Researcher: A tryptophan sits among leucines on a helical face of our target, the Apea-like HEPN domain-containing protein from Nonomuraea jiangxiensis.

The target sequence is: MLLTFSELGGIDAVARWLDASLKFQRSLSSLMSVRNTDRIYVENRFLNVTYAAEAFHRLTEGGSYIAPDEYDAVLQAYAAITPTEHRDWFIDKLSYGNEPPLSKRMRKLAARSRPATRNLIGDAGRWAQTISQTRNELTHLAGDSRTFNNGDLYYLSESVYSVMRVCMLLESGVPESALAAKSDCNALNWHKERIRQAIDNIRAQFK

The starting minibinder, 81 residues long, is: SRERRERRRRLLRNVLDLVLLVSDDVVDDPPFAAYPLSDEQLEEYFAGYTPEQRAEIARDAARLRRRVEEAIERILDAQDR

Backbone model:
Amino acid sequence: MLLTFSELGGIDAVARWLDASLKFQRSLSSLMSVRNTDRIYVENRFLNVTYAAEAFHRLTEGGSYIAPDEYDAVLQAYAAITPTEHRDWFIDKLSYGNEPPLSKRMRKLAARSRPATRNLIGDAGRWAQTISQTRNELTHLAGDSRTFNNGDLYYLSESVYSVMRVCMLLESGVPESALAAKSDCNALNWHKERIRQAIDNIRAQFK
Amino acid sequence: SRERRERRRRLLRNVLDLVLLVSDDVVDDPPFAAYPLSDEQLEEYFAGYTPEQRAEIARDAARLRRRVEEAIERILDAQDR
Repeated sequence: MLLTFSELGGIDAVARWLDASLKFQRSLSSLMSVRNTDRIYVENRFLNVTYAAEAFHRLTEGGSYIAPDEYDAVLQAYAAITPTEHRDWFIDKLSYGNEPPLSKRMRKLAARSRPATRNLIGDAGRWAQTISQTRNELTHLAGDSRTFNNGDLYYLSESVYSVMRVCMLLESGVPESALAAKSDCNALNWHKERIRQAIDNIRAQFK
Repeated sequence: SRERRERRRRLLRNVLDLVLLVSDDVVDDPPFAAYPLSDEQLEEYFAGYTPEQRAEIARDAARLRRRVEEAIERILDAQDR
């Protein structure tokens, strides 16, 4: 049990959750698919929780790779040296390219959840990088998916689920202090050692 | 309408999702839905409670369920405006 009904904030917290969850419904549905589906390959479990995290961050924080005016300046500079017959194509291909990379989105979610998850995932940068690289390998188009140990991928997926459960509760208005008080609780840390080991094992595969 | 019924079902599912998000161990036991316990499990659960305590628990559960349903109806009414 992460939060009792009283710690959650009672019925008023449920009402706030109902309003907030509509804003990130697509993310919530993807996240909860890994709890409601009896037979899911671990690769799909990982992709679903990672999609939920990316969608949640896009829906609640938005953001861009770099400042929009800086991106426009870079785009125009390269457009100016692009052959005239290709310039419209070049601008069209890159005009929507100012999205933050997945690793940056994951670092922001880790930071948001940190009062509760500071003991769970270890270094946020290593965690975020591991997730981004794993997603890239599982979606690599040039060949078969790289084989990951099923347990490692499962616990990496569980780490994303845990960060996301905290972020969604915070977004719904659960006080940060209520979740921070749970940073050492068994409900968040039950899998801590296996999560840390999974991160180390997966990162070793990329070396 | 069919649309309103579908929106109500989504909101009820979102309540169940909240229960799962606050629970780390109990995926199939949401606080607002009837949990299909056997008669033996129910007797074991209530073995330490008096009839008065059992009635209080049931009344509290019914009150909570009613307040959740009211919150859902308020949201649906607001969406229909």

Modeller: All structures and outcomes here are computed predictions about the interface, not measurements. The binder lays helix 1 across target W17, with helix 4 alongside. Each candidate is made from, and compared with, the best design so far, the incumbent.

Researcher: Does L18F/L20E/D28E/Q79E sacrifice binding strength?

Modeller: No, predicted strength is preserved, and a tie leaves the incumbent in place. Binder F18 adds target A13 and L169 to its contacts, and E20 forms a salt bridge with target R35. Binder V22 loses its backbone hydrogen bond to target L3, so gains and losses may cancel.

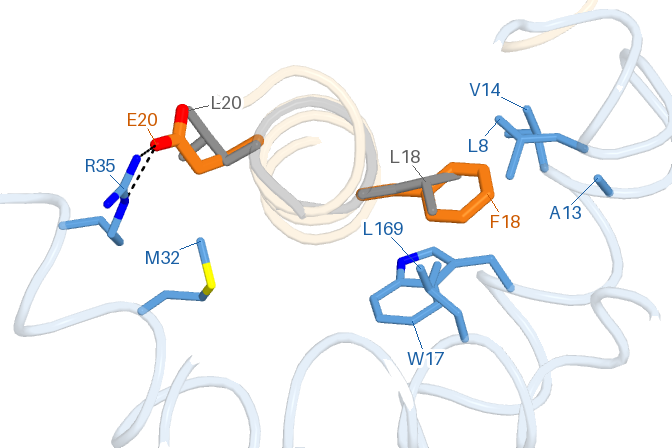
L18F/L20E near target W17, M32 and R35, with old side chains gray, new ones orange and target residues blue. Each close-up shows one of several predicted models, with close polar atoms joined by dashes; a bond that most other predictions lack is treated as absent in the text.

Researcher: Does L11I/R13K/V22H/D24E make the binder stickier?

Modeller: No, it is predicted to be less sticky. Binder I11 loses target L22, and H22 trades packing against target L3 and L169 for L8. Binder E24 gains a salt bridge to target R35. Lost hydrophobic packing may outweigh that, though no mutation is isolated.

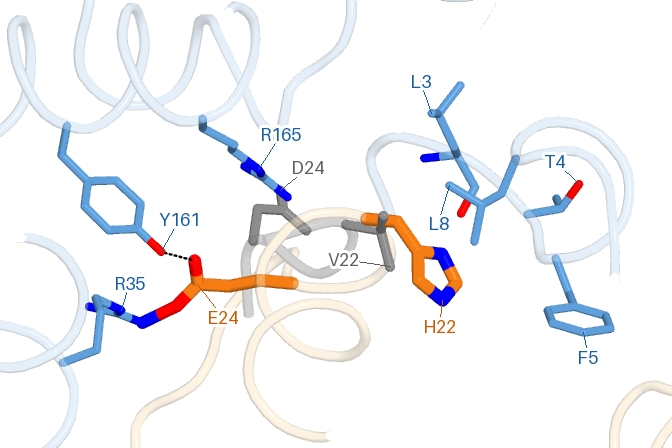
V22H/D24E near target L3, L8, R35 and R165.

Researcher: Does L21W reduce the binder's hold?

Modeller: Yes, the predicted hold is greatly reduced. Binder L21 nestles among target W17, M32, Y161 and R165, whereas this candidate cannot be placed reliably. The pocket is probably too tight for tryptophan.

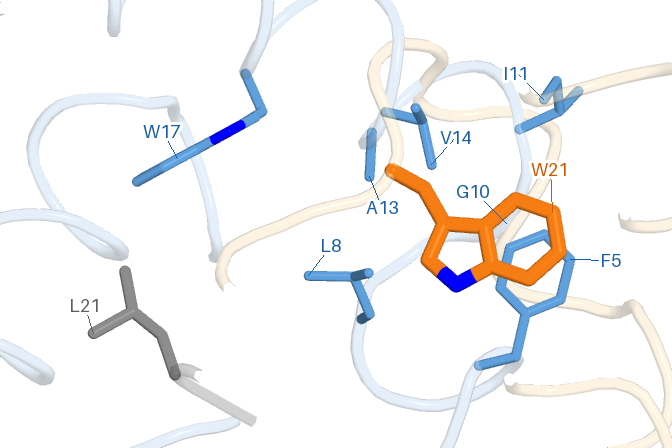
L21W laid onto the earlier pose, near target L8, V14 and W17.

Researcher: Does I75E weaken or strengthen binding?

Modeller: Neither; predicted binding is steady. On binder helix 4, an isoleucine resting against target L18 becomes a glutamate near the similarly charged target D19. That sounds unfavorable, so the position seems forgiving.

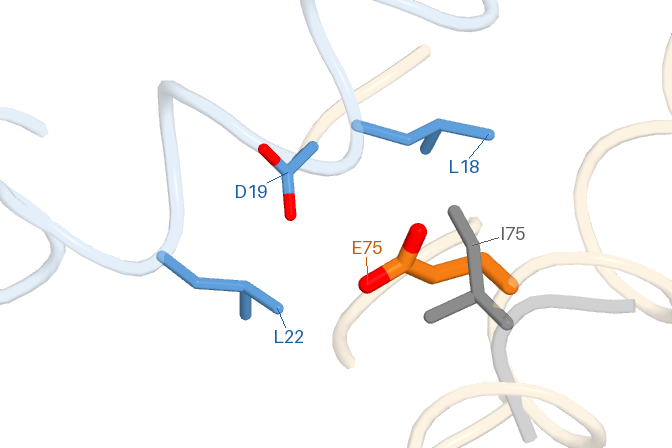
I75E near target L18, D19 and L22.

Researcher: Does V15L outperform the incumbent?

Modeller: No, predicted binding is on par. The helix 1 valine packs against target L18, while leucine only grazes that area. A new contact between binder A71 and target A15 may compensate.

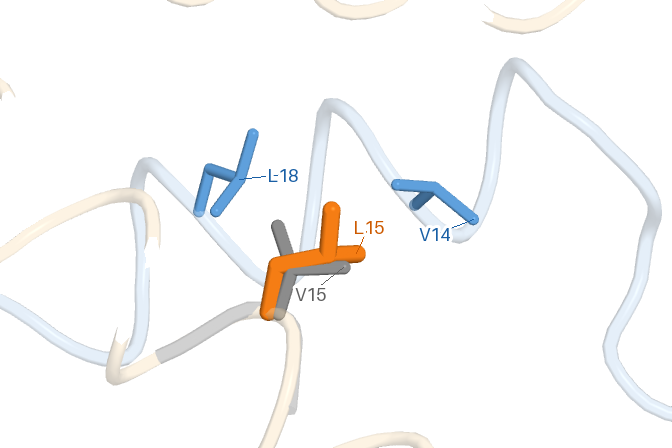
V15L beside target V14 and L18.

Researcher: Is the binder worse after D17T/L21R?

Modeller: Yes, it is predicted to bind far worse, with no dependable pose. In the incumbent, binder D17 lies against target L28 and M32. Arginine at binder position 21 would bury a charge near target R165, a plausible cause, although D17T may contribute.

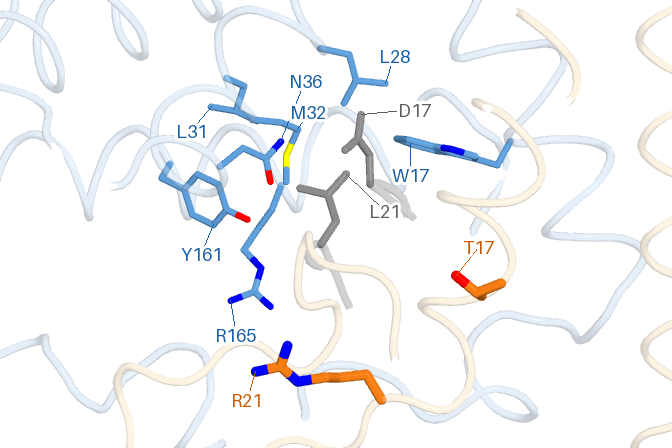
D17T/L21R laid onto the earlier pose, near target W17, M32 and R165.

Researcher: Does D24L sacrifice binding strength?

Modeller: Yes, much of the predicted strength goes, and the pose becomes uncertain. Binder D24, in the loop after helix 1, only brushes target R165, so its contacts don't explain this. Perhaps the loop needs a polar residue there.

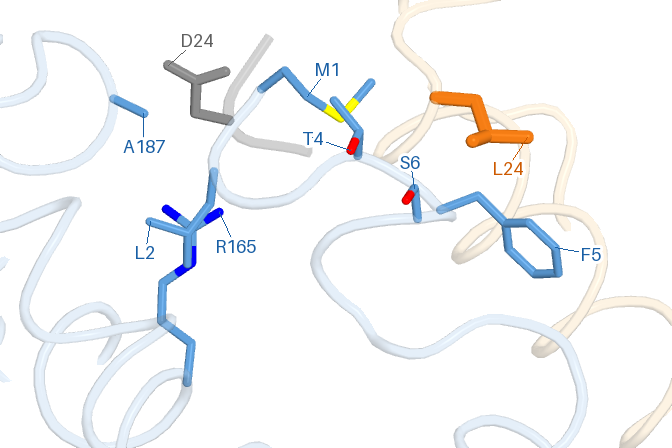
D24L laid onto the earlier pose, near target M1, R165 and A187.

Researcher: Does D24S/V27S/F32E/I75V make it stickier?

Modeller: No, it is modelled as about equally sticky. Binder S24 hydrogen-bonds to the backbone of target M1, V75 keeps the contact with target L18, and the other two hardly engage. A negative charge at binder position 24 therefore seems dispensable.

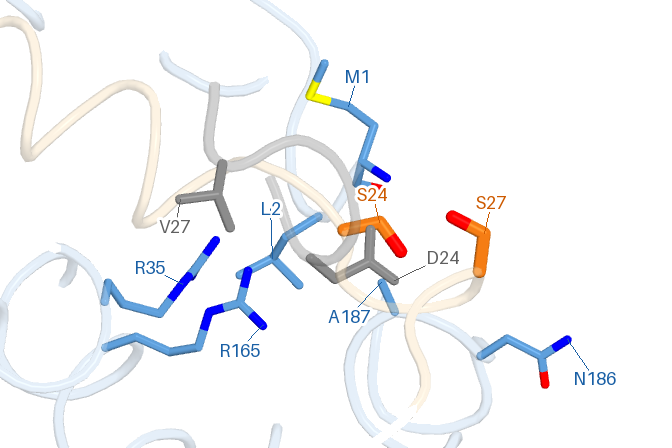
D24S/V27S near target M1, R165 and A187.

Researcher: Does F32M loosen the hold?

Modeller: No, the predicted hold is unaffected. Neither side chain at this position on binder helix 2 makes lasting contact with the target here.

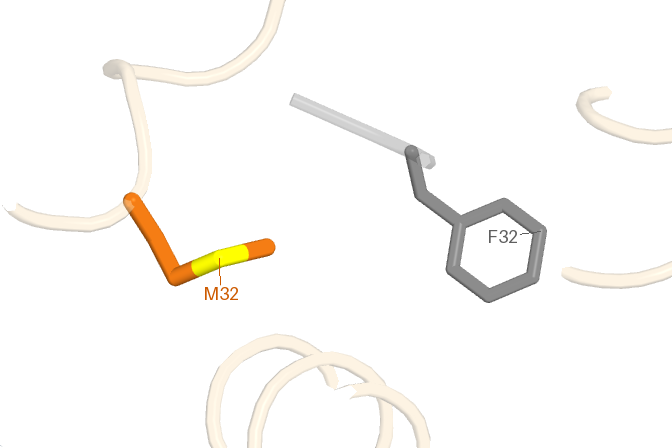
F32M, with the old binder laid onto the new pose and no target residue close enough to draw.

Researcher: Does L20E/A58L weaken or strengthen binding?

Modeller: It strengthens predicted binding and becomes the incumbent. On helix 1, binder E20 keeps leucine's contact with target M32 and adds a salt bridge to target R35, while binder D24 pairs with target R165. Binder L58 stays off the interface. Charge pairing may help, but both bridges also appear in the first candidate, which ties, so L20E cannot take sole credit.

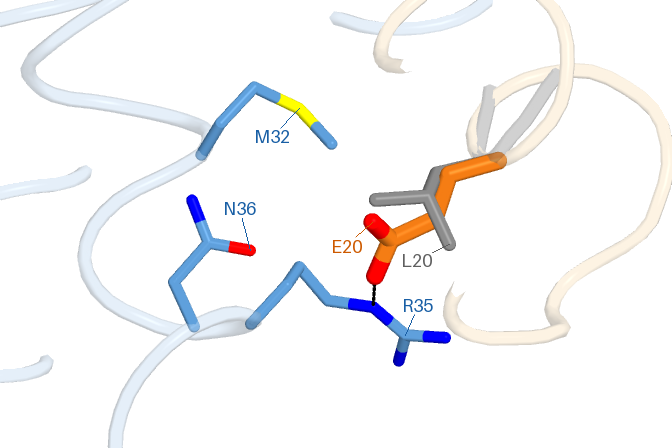
L20E beside target M32, R35 and N36.

Researcher: Does I72M outperform this incumbent?

Modeller: No, it is predicted to underperform. Both side chains merely skim target L18 from binder helix 4, so the contacts leave the loss unexplained.

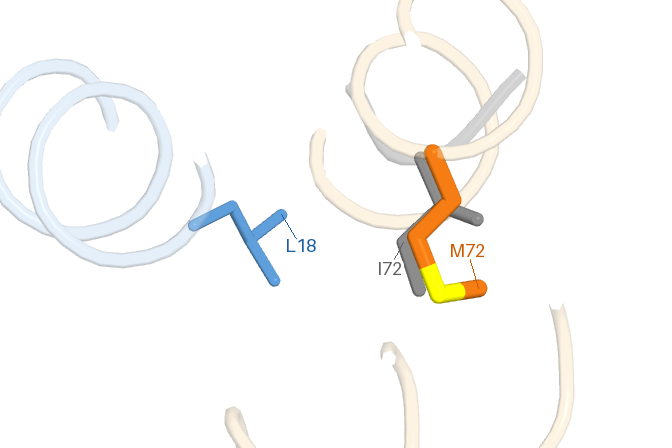
I72M beside target L18.

Researcher: Is the binder worse after N14L?

Modeller: Yes, predicted binding is worse. Binder N14, on helix 1, hydrogen-bonds to target S21 and Q25. Leucine packs against target L18 and L22 instead, and binder R10 loses target Q25. Hydrophobic contact seems a poor substitute for those bonds.

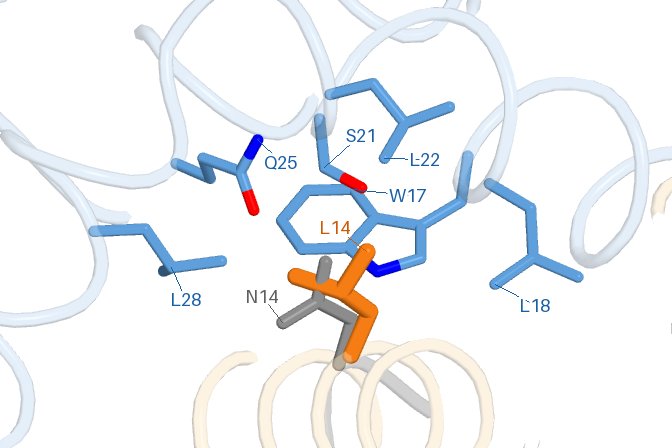
N14L near target L18, S21, L22 and Q25.

Researcher: Does N14M/D17F/L21W/V26D sacrifice binding strength?

Modeller: Yes, predicted strength falls sharply, and no trustworthy pose emerges. The binder loses N14's hydrogen-bonding amide and probably crowds the pocket beside target W17. L21W is damaging alone, but the others' shares are unknown.

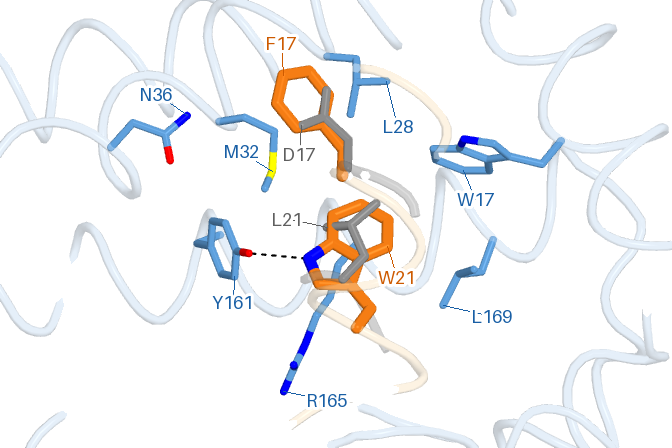
D17F/L21W near target W17, L28, M32 and Y161.

Researcher: Does V27P/P36Y/Y45F/E56Q make it stickier?

Modeller: Yes, it is predicted to be stickier, and all four mutations carry forward. None of the old residues steadily contacts the target, and of the new ones only P27 grazes it, at M1. However, binder D28 now meets target M1 and T4, and binder D29 meets target F5. Proline might steady this loop, though its effect isn't isolated.

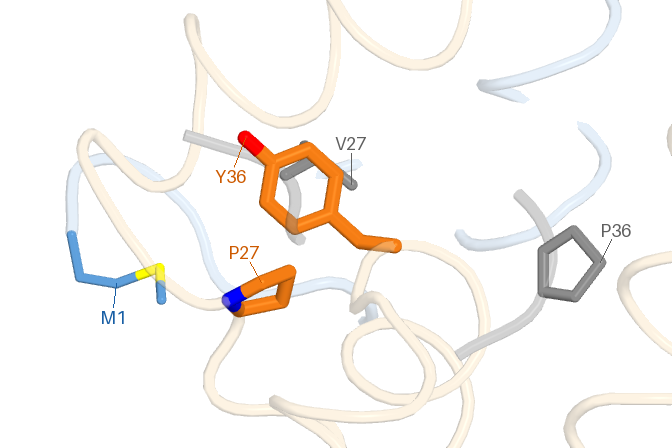
V27P/P36Y with target M1, the old binder laid onto the new pose.

Researcher: Does L18A/D29G/R67K/Q79M reduce the hold?

Modeller: Yes, the predicted hold drops greatly, and the binder shifts. Unlike leucine, binder A18 misses target L8 and V14. Binder G29 loses target F5, and K67 touches that ring in place of arginine's packing against target I11 and salt bridge to D12. Binder M79 makes no steady contact. Losing several supports together probably explains the shift.

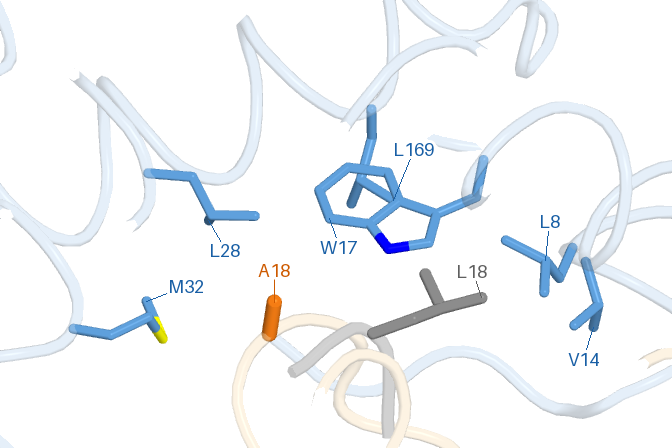
L18A near target L8, V14, W17 and M32.

Researcher: Does P31V weaken or strengthen binding?

Modeller: It greatly strengthens predicted binding and becomes the incumbent. The proline on binder helix 2 has no steady contact, whereas valine packs against target F5. Binder D29 also gains a hydrogen bond to that residue's backbone, and the backbone of binder S23 bonds to target R165, though a few nearby contacts go. Valine likely covers the aromatic ring and lets the preceding loop settle.

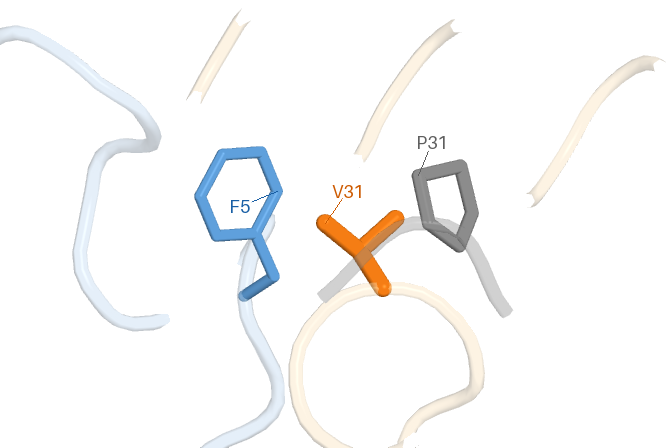
P31V beside target F5.

Researcher: Does N14S/I75H outperform the incumbent?

Modeller: No, it is predicted to underperform by far. Binder S14 hydrogen-bonds to target W17 and S21 but loses asparagine's reach to Q25 and L28. Binder H75 leaves target L18 for L22 and a hydrogen bond to D19. Since position 75 tolerates other changes, the shorter serine is the likelier cause, though unproven.

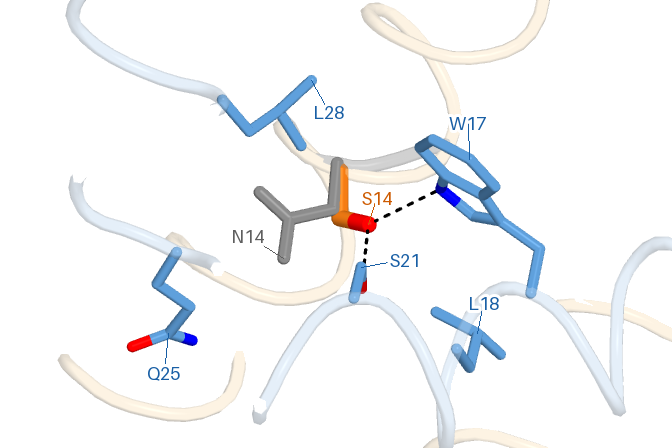
N14S near target W17, S21, Q25 and L28.

Researcher: Which design is best overall?

Modeller: The one carrying L20E/V27P/P31V/P36Y/Y45F/E56Q/A58L. It is predicted to bind far better than the start, with a confidently modelled interface.

Its sequence is: SRERRERRRRLLRNVLDLVELVSDDVPDDPVFAAYYLSDEQLEEFFAGYTPEQRAQILRDAARLRRRVEEAIERILDAQDR

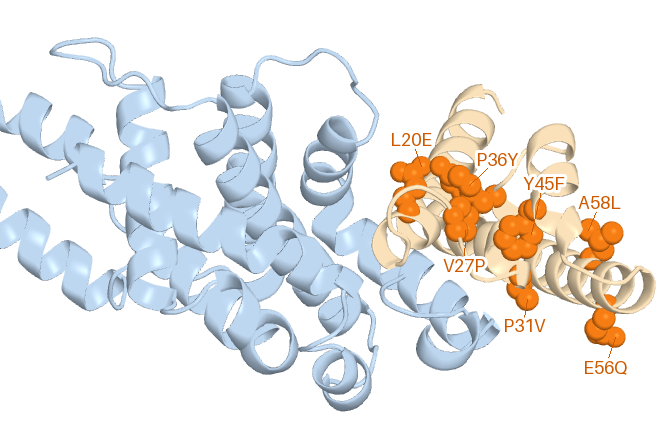
The final complex, target pale blue and binder pale orange, with side chains that differ from the start as orange spheres.

Researcher: What does this target want from a binder?

Modeller: The predictions favor a hydrophobic core on binder helix 1: leucine at 21 between target W17, M32 and Y161, a sizeable nonpolar residue at 18 against target L8 and V14, and valine at 22, whose backbone pairs with target L2 and L3. Beside that core, they favor binder asparagine at 14 to reach both target S21 and Q25.

Further out, they favor valine at binder position 31 against target F5, and apparently a small polar residue at 24. Binder E20 near target R35 and P27 in the loop accompany improvements, though neither is tested alone. On helix 4, binder L64 and R67 cover target I11, with the arginine also pairing with target D12, while position 75 looks more permissive.

For the binder, the predictions argue against bulk, and probably positive charge, at 21, against leucine at 14 or 24, and against methionine at 72. Shrinking 14 or 18 also looks risky, though that evidence comes from combined mutations.